# Reshaping an antibody against a stress-response A/B barrel protein

The starting design is an antibody Fv that sits mainly against the helices of a bacterial stress-response A/B barrel domain-containing protein. All structures and binding effects described here are computed, not measured.

Target: MFRHVVMFTWTEDATEDQKAEVATRLRELPAVIGQLRDYVVGADAGINEGNFDFAVVADFDSPEDYLVYRDHPTHRAVIAEFIAPIVASRAAVQYAF

Starting design: VH: QVQLQQSGPELEKPGASVKISCKASGYTFTTGIMNWVKQSHGKSLEWIGLILTRYGDTSYNQKFRGKATLTVDKSSSTAYMDLLSLTSEDSAVYFCARFESATHALDYWGSGTPVTVSS VL: DIELTQSPAIMSASPGEKVTMTCSASSSVSYFHWYQQKSGTSPKRWIYDTSKLASGVPGRFSGSGSGNSYSLTISSVEAEDDATYYCQQWYYALTTFGSGTKVEIK

Here is the predicted structure of the unmutated complex.
Amino acid sequence: MFRHVVMFTWTEDATEDQKAEVATRLRELPAVIGQLRDYVVGADAGINEGNFDFAVVADFDSPEDYLVYRDHPTHRAVIAEFIAPIVASRAAVQYAF
Amino acid sequence: QVQLQQSGPELEKPGASVKISCKASGYTFTTGIMNWVKQSHGKSLEWIGLILTRYGDTSYNQKFRGKATLTVDKSSSTAYMDLLSLTSEDSAVYFCARFESATHALDYWGSGTPVTVSS
Amino acid sequence: DIELTQSPAIMSASPGEKVTMTCSASSSVSYFHWYQQKSGTSPKRWIYDTSKLASGVPGRFSGSGSGNSYSLTISSVEAEDDATYYCQQWYYALTTFGSGTKVEIK
Repeated sequence: MFRHVVMFTWTEDATEDQKAEVATRLRELPAVIGQLRDYVVGADAGINEGNFDFAVVADFDSPEDYLVYRDHPTHRAVIAEFIAPIVASRAAVQYAF
Repeated sequence: QVQLQQSGPELEKPGASVKISCKASGYTFTTGIMNWVKQSHGKSLEWIGLILTRYGDTSYNQKFRGKATLTVDKSSSTAYMDLLSLTSEDSAVYFCARFESATHALDYWGSGTPVTVSS
Repeated sequence: DIELTQSPAIMSASPGEKVTMTCSASSSVSYFHWYQQKSGTSPKRWIYDTSKLASGVPGRFSGSGSGNSYSLTISSVEAEDDATYYCQQWYYALTTFGSGTKVEIK
């Protein structure tokens, strides 16, 4: 199994509707990207200061299957249309397990 | 209130094609995924496929590849299904149904479009 | 594709009886739901995400299961429960339905 973890912070101008739209659009991807074995997204719970604002955890059978997701036109459209306009910072890690 | 209005009954000859519509109201059309489901003579439901209404990206049941084609018109909030090369096995009621992305459940269904293929 | 086998295909019950129907998957599934369909109408979402009741569904209905084995129980059937119940699963980009359990209330 191969896991891709990415976290975002949003810009101060990001609206609650824009943040909710990101989650909605990402949750649609498993319906059309069969390589996604597990796909969990969510906003930070707000318990601790200094956390990132949003996380995506995506699981695949292999790194090759992750590349299909990475380069998938619908995934790239979601990034360009909904994430890029409101993202302030990004951190990511990927590992086999 | 979410409503899915489907086009009326179709009577067709073998070899013909038919286009079924599903007009959505009561929500933002581009925030959903539209599914299509076949029901033959009150038997089990068969999933045909789905379409992401914002992007037009589709996923099909392999059984229906080449038989069904899914499209959308965002300006009219309408999803379409074309059925090609009709045979008597295509006689059924066809439903559109909205996909709820968090649970992958079909939360609202259209009233159904009967298609009858007769010789 | 994952096959869903519903059992029984048909059952009869008297008002007040407890009924249980099952849905078995050929392998583990990611999402699991139940739909109710009355004669001449469209299916309705009934139980989603294994055990959550859809809005307006009476509390006498319950769902349970995990992996490849799921059930729907009606604790005390009523006349309005006369319908066919279909299970549905999602696994990655594929979904299938069971063949249905028809509940007839005497």

H: and L: mark heavy- and light-chain residues, and unprefixed residues belong to the target. Numbering is sequential along each chain.

CDR-H2 supplies much of the starting interface. H:Leu50 and H:Leu52 rest against Ala31 and Val32, H:Arg54 forms a salt bridge with Glu81, and H:Tyr55 and H:Asp57 meet Thr74. CDR-H1 reaches Arg25 and Glu28, while L:Tyr92 lies against Leu36 and Arg37.

## What does H:Tyr55Gln do?

The modelled interaction gets much weaker. The tyrosine covers a helical patch of Thr74, Ala77 and Val78, and flexible, polar glutamine may suit that largely nonpolar surface poorly. The variant cannot be placed reliably on the target, so the starting design remains the current lead.

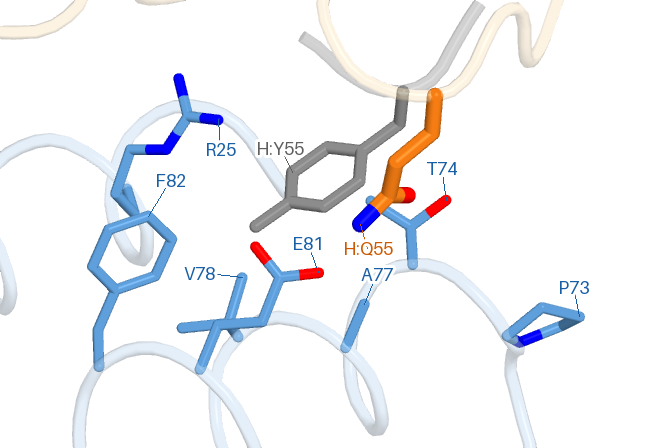
H:Tyr55Gln near Thr74, Ala77 and Val78, with the old side chain gray, the new one orange and target residues blue. In every panel, a dashed line is a polar contact in that particular model; the description keeps to bonds found in a majority of the models.

## How does H:Ile33Trp + H:Asp57Phe + H:Phe99Leu fare?

It brings a large predicted loss. Originally, H:Ile33 leans on Glu28, H:Asp57 touches Val32 and hydrogen-bonds to Thr74, and H:Phe99 grazes Ala31. Phenylalanine cannot make that hydrogen bond, and two new aromatic side chains may crowd the interface, but no dependable structure confirms this.

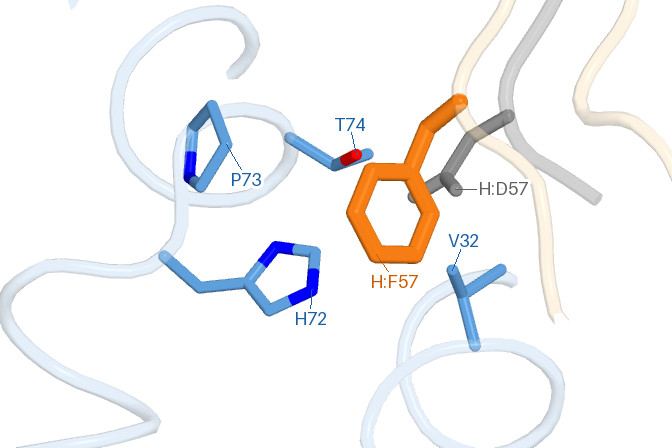
H:Asp57Phe beside Val32, His72 and Thr74.

## What happens with H:Tyr55Ile + H:Asp57Ile?

Computed binding goes down sharply. The pair removes both the ring over Ala77 and Val78 and the hydrogen bond to Thr74. The new contacts are uncertain, but hydrophobicity alone seems a poor substitute for the original shape and polarity.

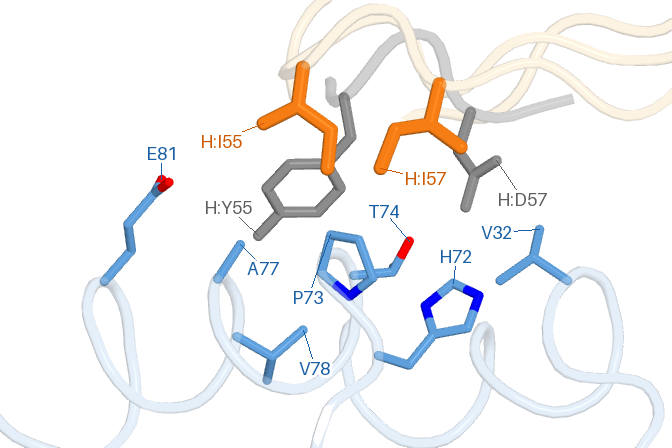
H:Tyr55Ile + H:Asp57Ile near Val32, Thr74, Ala77 and Val78.

## What about H:Asp57Tyr + L:Ala93Phe?

The predicted effect is strongly negative. Large rings replace the aspartate bonded to Thr74 and an alanine that skims Pro30, Ala31 and Gly34. Either site could be short of room, though the variant has no trustworthy placement to check.

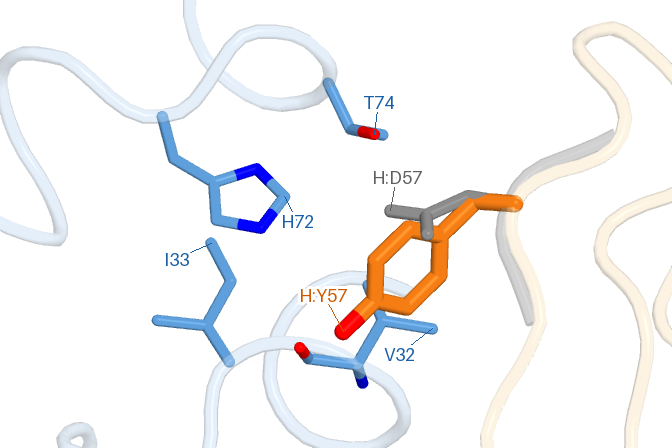
H:Asp57Tyr overlaid on the earlier pose, near Val32, His72 and Thr74.

## Where does H:Thr31Val + H:Ile33Lys + H:Asp57Ser take the design?

The modelled interface deteriorates badly. H:Thr31 has only glancing contact with Glu21, Arg25 and Glu28. Lysine could in principle pair with Glu28, but it gives up isoleucine's compact packing, and serine may be too short to reach Thr74. With the new geometry unresolved, the causes cannot be separated.

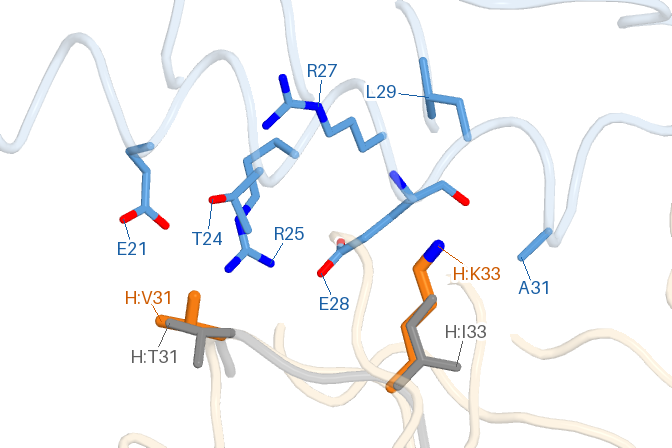
H:Thr31Val + H:Ile33Lys overlaid on the earlier pose, near Glu21, Arg25 and Glu28.

## What comes of H:Arg54Tyr + L:Tyr92Asn?

A large predicted gain makes this design the current lead. H:Tyr54 trades arginine's salt bridge to Glu81 for a hydrogen bond, keeps the contact with Phe82, and also lies against Arg25 and Glu81. A ring with a polar tip plausibly suits this mixed surface. The smaller L:Asn92 leaves Leu36 and Arg37 for Gly34 in a target loop. Neither replacement can be credited alone.

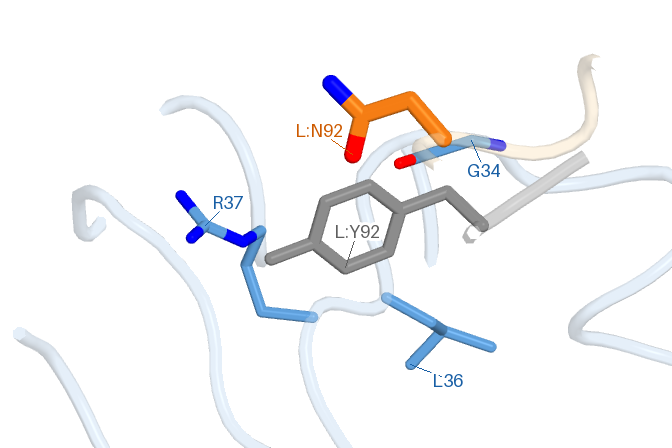
L:Tyr92Asn beside Gly34, Leu36 and Arg37.

## What does L:Tyr91Gln change?

Computed binding goes up, and the replacement is carried forward. Tyrosine rests on Arg37 and hydrogen-bonds to it, whereas glutamine only brushes it. Elsewhere, H:Ser59 gains contact with Val32, and L:Asn92 gains a hydrogen bond to the Gly34 backbone. The benefit may therefore come from how the surrounding interface settles.

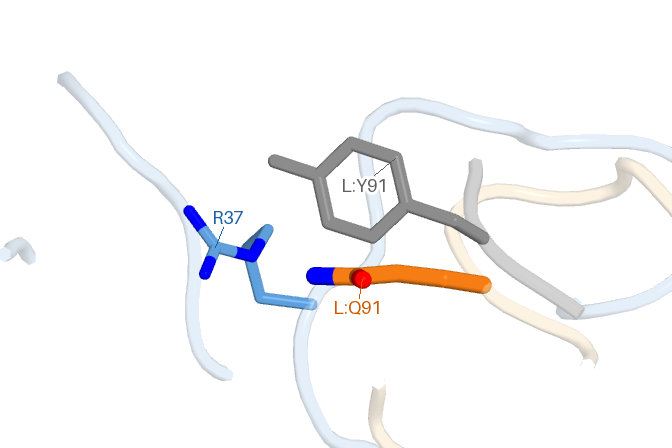
L:Tyr91Gln next to Arg37.

## How does H:Phe99Met + H:Ser101Val + L:Trp90Leu compare?

The modelled interaction gets stronger, so all three join the current lead. H:Val101 keeps serine's contact with Arg27 and adds Thr24. L:Leu90 meets Ala31 where tryptophan meets Pro30, and H:Met99 gives up a faint touch on Ala31.

Nearby, H:His104 settles against Pro30 and hydrogen-bonds to the Arg27 backbone, and L:Ser30 bonds to the Arg37 backbone, although H:Ser59 loses Val32. Shedding two bulky rings may let the loops seat better, but the individual contributions are unknown.

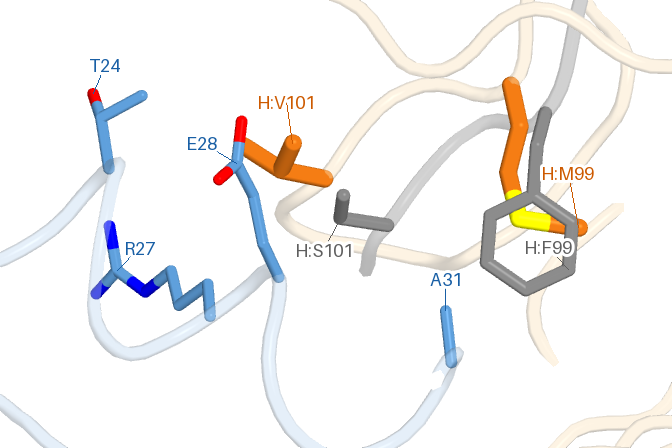
H:Phe99Met + H:Ser101Val near Thr24, Arg27 and Ala31.

## What follows from L:Asn92Leu?

Computed binding holds about level, and the current lead stays. Leucine loses the hydrogen bond to the Gly34 backbone but nestles against Gly34 and Arg37, while L:Ala93 gains a backbone-to-backbone hydrogen bond with Pro30. These changes may roughly cancel.

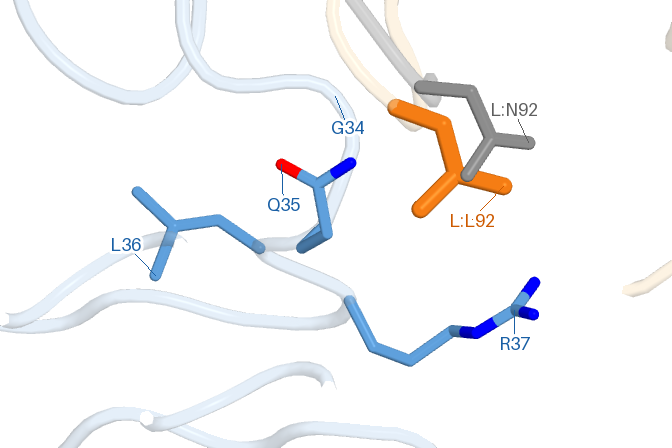
L:Asn92Leu beside Gly34, Gln35, Leu36 and Arg37.

## What happens with H:Ile33Glu + H:His104Ile?

The result is a large predicted loss. Glutamate brings a negative charge to a position facing Glu28, and isoleucine cannot reproduce histidine's side-chain hydrogen bond to the Arg27 backbone. Both are plausible causes, but the variant's position on the target is too uncertain to tell.

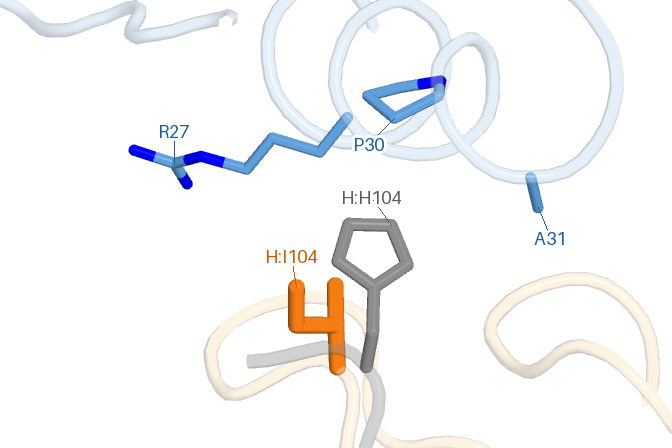
H:His104Ile overlaid on the earlier pose, near Arg27, Pro30 and Ala31.

## How does H:Tyr54Leu + H:Tyr55Ala fare?

The predicted effect is roughly neutral, and the pair is not kept. H:Leu54 still meets Arg25 and Phe82, but both tyrosines' hydrogen bonds to Glu81 disappear. H:Ala55 makes no lasting contact, and H:Asp57 shifts its packing from Val32 to Thr74.

The contacts do not explain why this costs so little. Given the earlier glutamine result, the need for a ring at H:55 may depend on the surrounding residues.

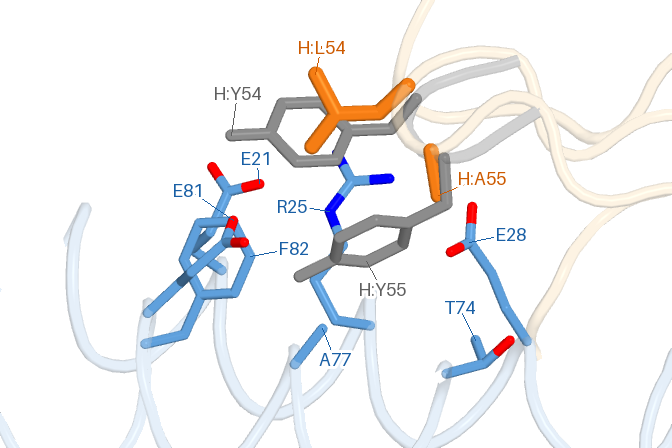
H:Tyr54Leu + H:Tyr55Ala near Arg25, Thr74, Glu81 and Phe82.

## What does H:Tyr55Phe do?

The modelled interaction is about as strong as before, leaving the current lead in place. Phenylalanine still covers Thr74, Ala77 and Val78, and also reaches Arg25 and Phe82. That may offset the loss of the hydroxyl's bond to Glu81 and of H:Tyr54's packing against the same residue.

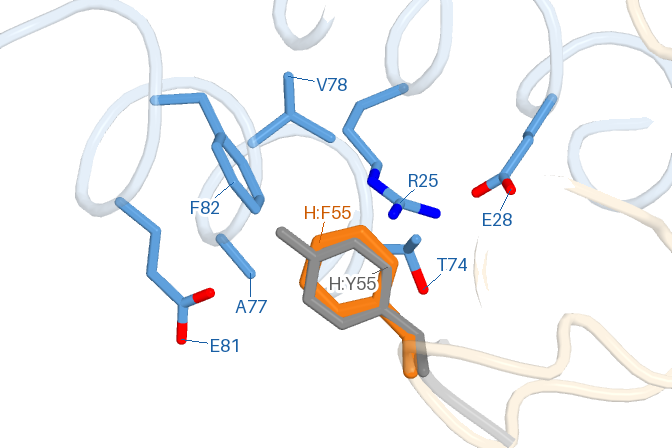
H:Tyr55Phe among Arg25, Thr74, Val78 and Phe82.

## What comes of H:Gly32Asp + H:Ile33Pro + H:Tyr55Trp?

There is no clear predicted gain or loss, so none is carried forward. H:Asp32 loses glycine's faint contact with Glu28, and H:Pro33 only grazes that residue. Tryptophan spreads beyond tyrosine's patch onto Arg25, Glu81 and Phe82, and hydrogen-bonds to Glu28 instead of Glu81. The H:Thr31 backbone also bonds to Arg25 and H:Val101 reaches Glu28, perhaps compensating for the missing isoleucine.

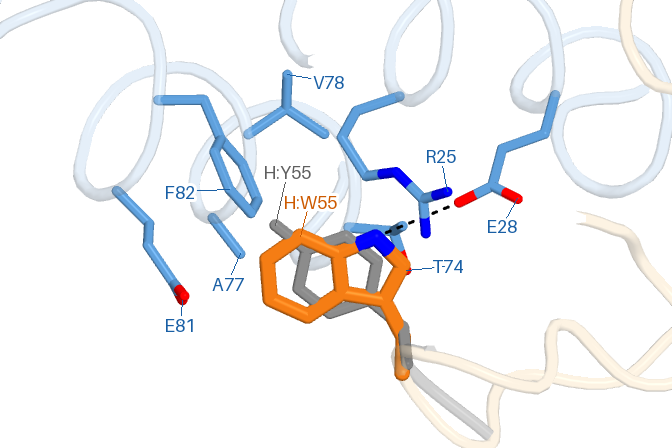
H:Tyr55Trp, from the triple replacement, near Arg25, Glu28 and Val78.

## And H:Tyr55Trp on its own?

Computed binding is essentially unchanged, and tyrosine stays. The larger ring again covers more surface and switches its hydrogen bond from Glu81 to Glu28, so broader contact need not mean a predicted gain. This also suggests that the preceding CDR-H1 pair is about neutral alongside tryptophan.

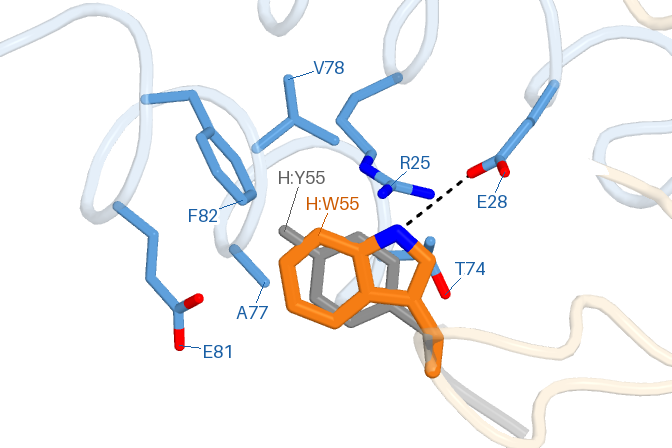
H:Tyr55Trp near Arg25, Glu28, Glu81 and Phe82.

## How does H:Thr30Glu + H:Ile33Tyr + H:Leu52Trp compare?

The modelled interface deteriorates severely. In the current lead, H:Thr30 bonds to Arg25 through its backbone, H:Ile33 and H:Leu52 both press against Glu28, and the leucine also meets Val32. Two larger rings may overfill that shared space, though no reliable arrangement emerges to show it.

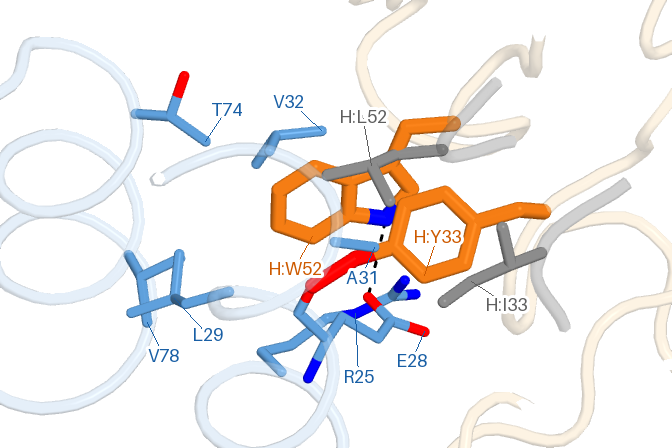
H:Ile33Tyr + H:Leu52Trp near Glu28, Ala31 and Val32.

## What does this target want from a binder?

The best design overall carries H:Arg54Tyr + H:Phe99Met + H:Ser101Val + L:Trp90Leu + L:Tyr91Gln + L:Tyr92Asn. Its modelled interaction is far stronger than the starting design's, and its interface is predicted with confidence.

Final design: VH: QVQLQQSGPELEKPGASVKISCKASGYTFTTGIMNWVKQSHGKSLEWIGLILTYYGDTSYNQKFRGKATLTVDKSSSTAYMDLLSLTSEDSAVYFCARMEVATHALDYWGSGTPVTVSS VL: DIELTQSPAIMSASPGEKVTMTCSASSSVSYFHWYQQKSGTSPKRWIYDTSKLASGVPGRFSGSGSGNSYSLTISSVEAEDDATYYCQQLQNALTTFGSGTKVEIK

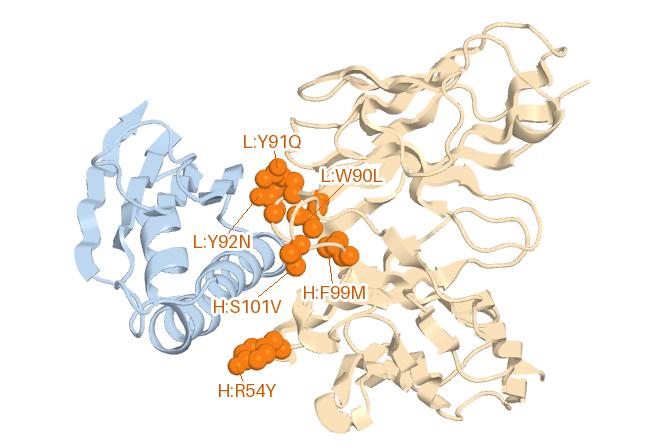
The final complex, with the target pale blue, the binder pale orange and side chains that differ from the start as orange spheres.

At the centre, the predictions favor compact aliphatic side chains, with H:Ile33, H:Leu50 and H:Leu52 covering Glu28, Ala31 and Val32. H:Val101 extends that packing to Thr24 and Arg27. Toward Arg25 and Phe82, they favor an uncharged packing residue at H:54, such as tyrosine. At H:55, tyrosine, phenylalanine and tryptophan do about equally well, and even alanine is tolerated alongside H:Leu54.

Around this centre, the favored design uses polar side chains. H:Asp57 hydrogen-bonds to Thr74, and H:His104 to the Arg27 backbone. In the final model, L:Ser30, L:Gln91 and L:Asn92 all bond to target backbone between Gly34 and Arg37, although leucine also serves at L:92. Modest side chains appear to suit L:90 to L:92 better than the original aromatics.

The predictions argue against glutamine at H:55, at least in the starting design. They also discourage bulky or charged residues at H:33, and replacing H:Asp57, H:Leu52 or H:His104. Those latter cautions are less certain, because each rests on designs with several replacements at once.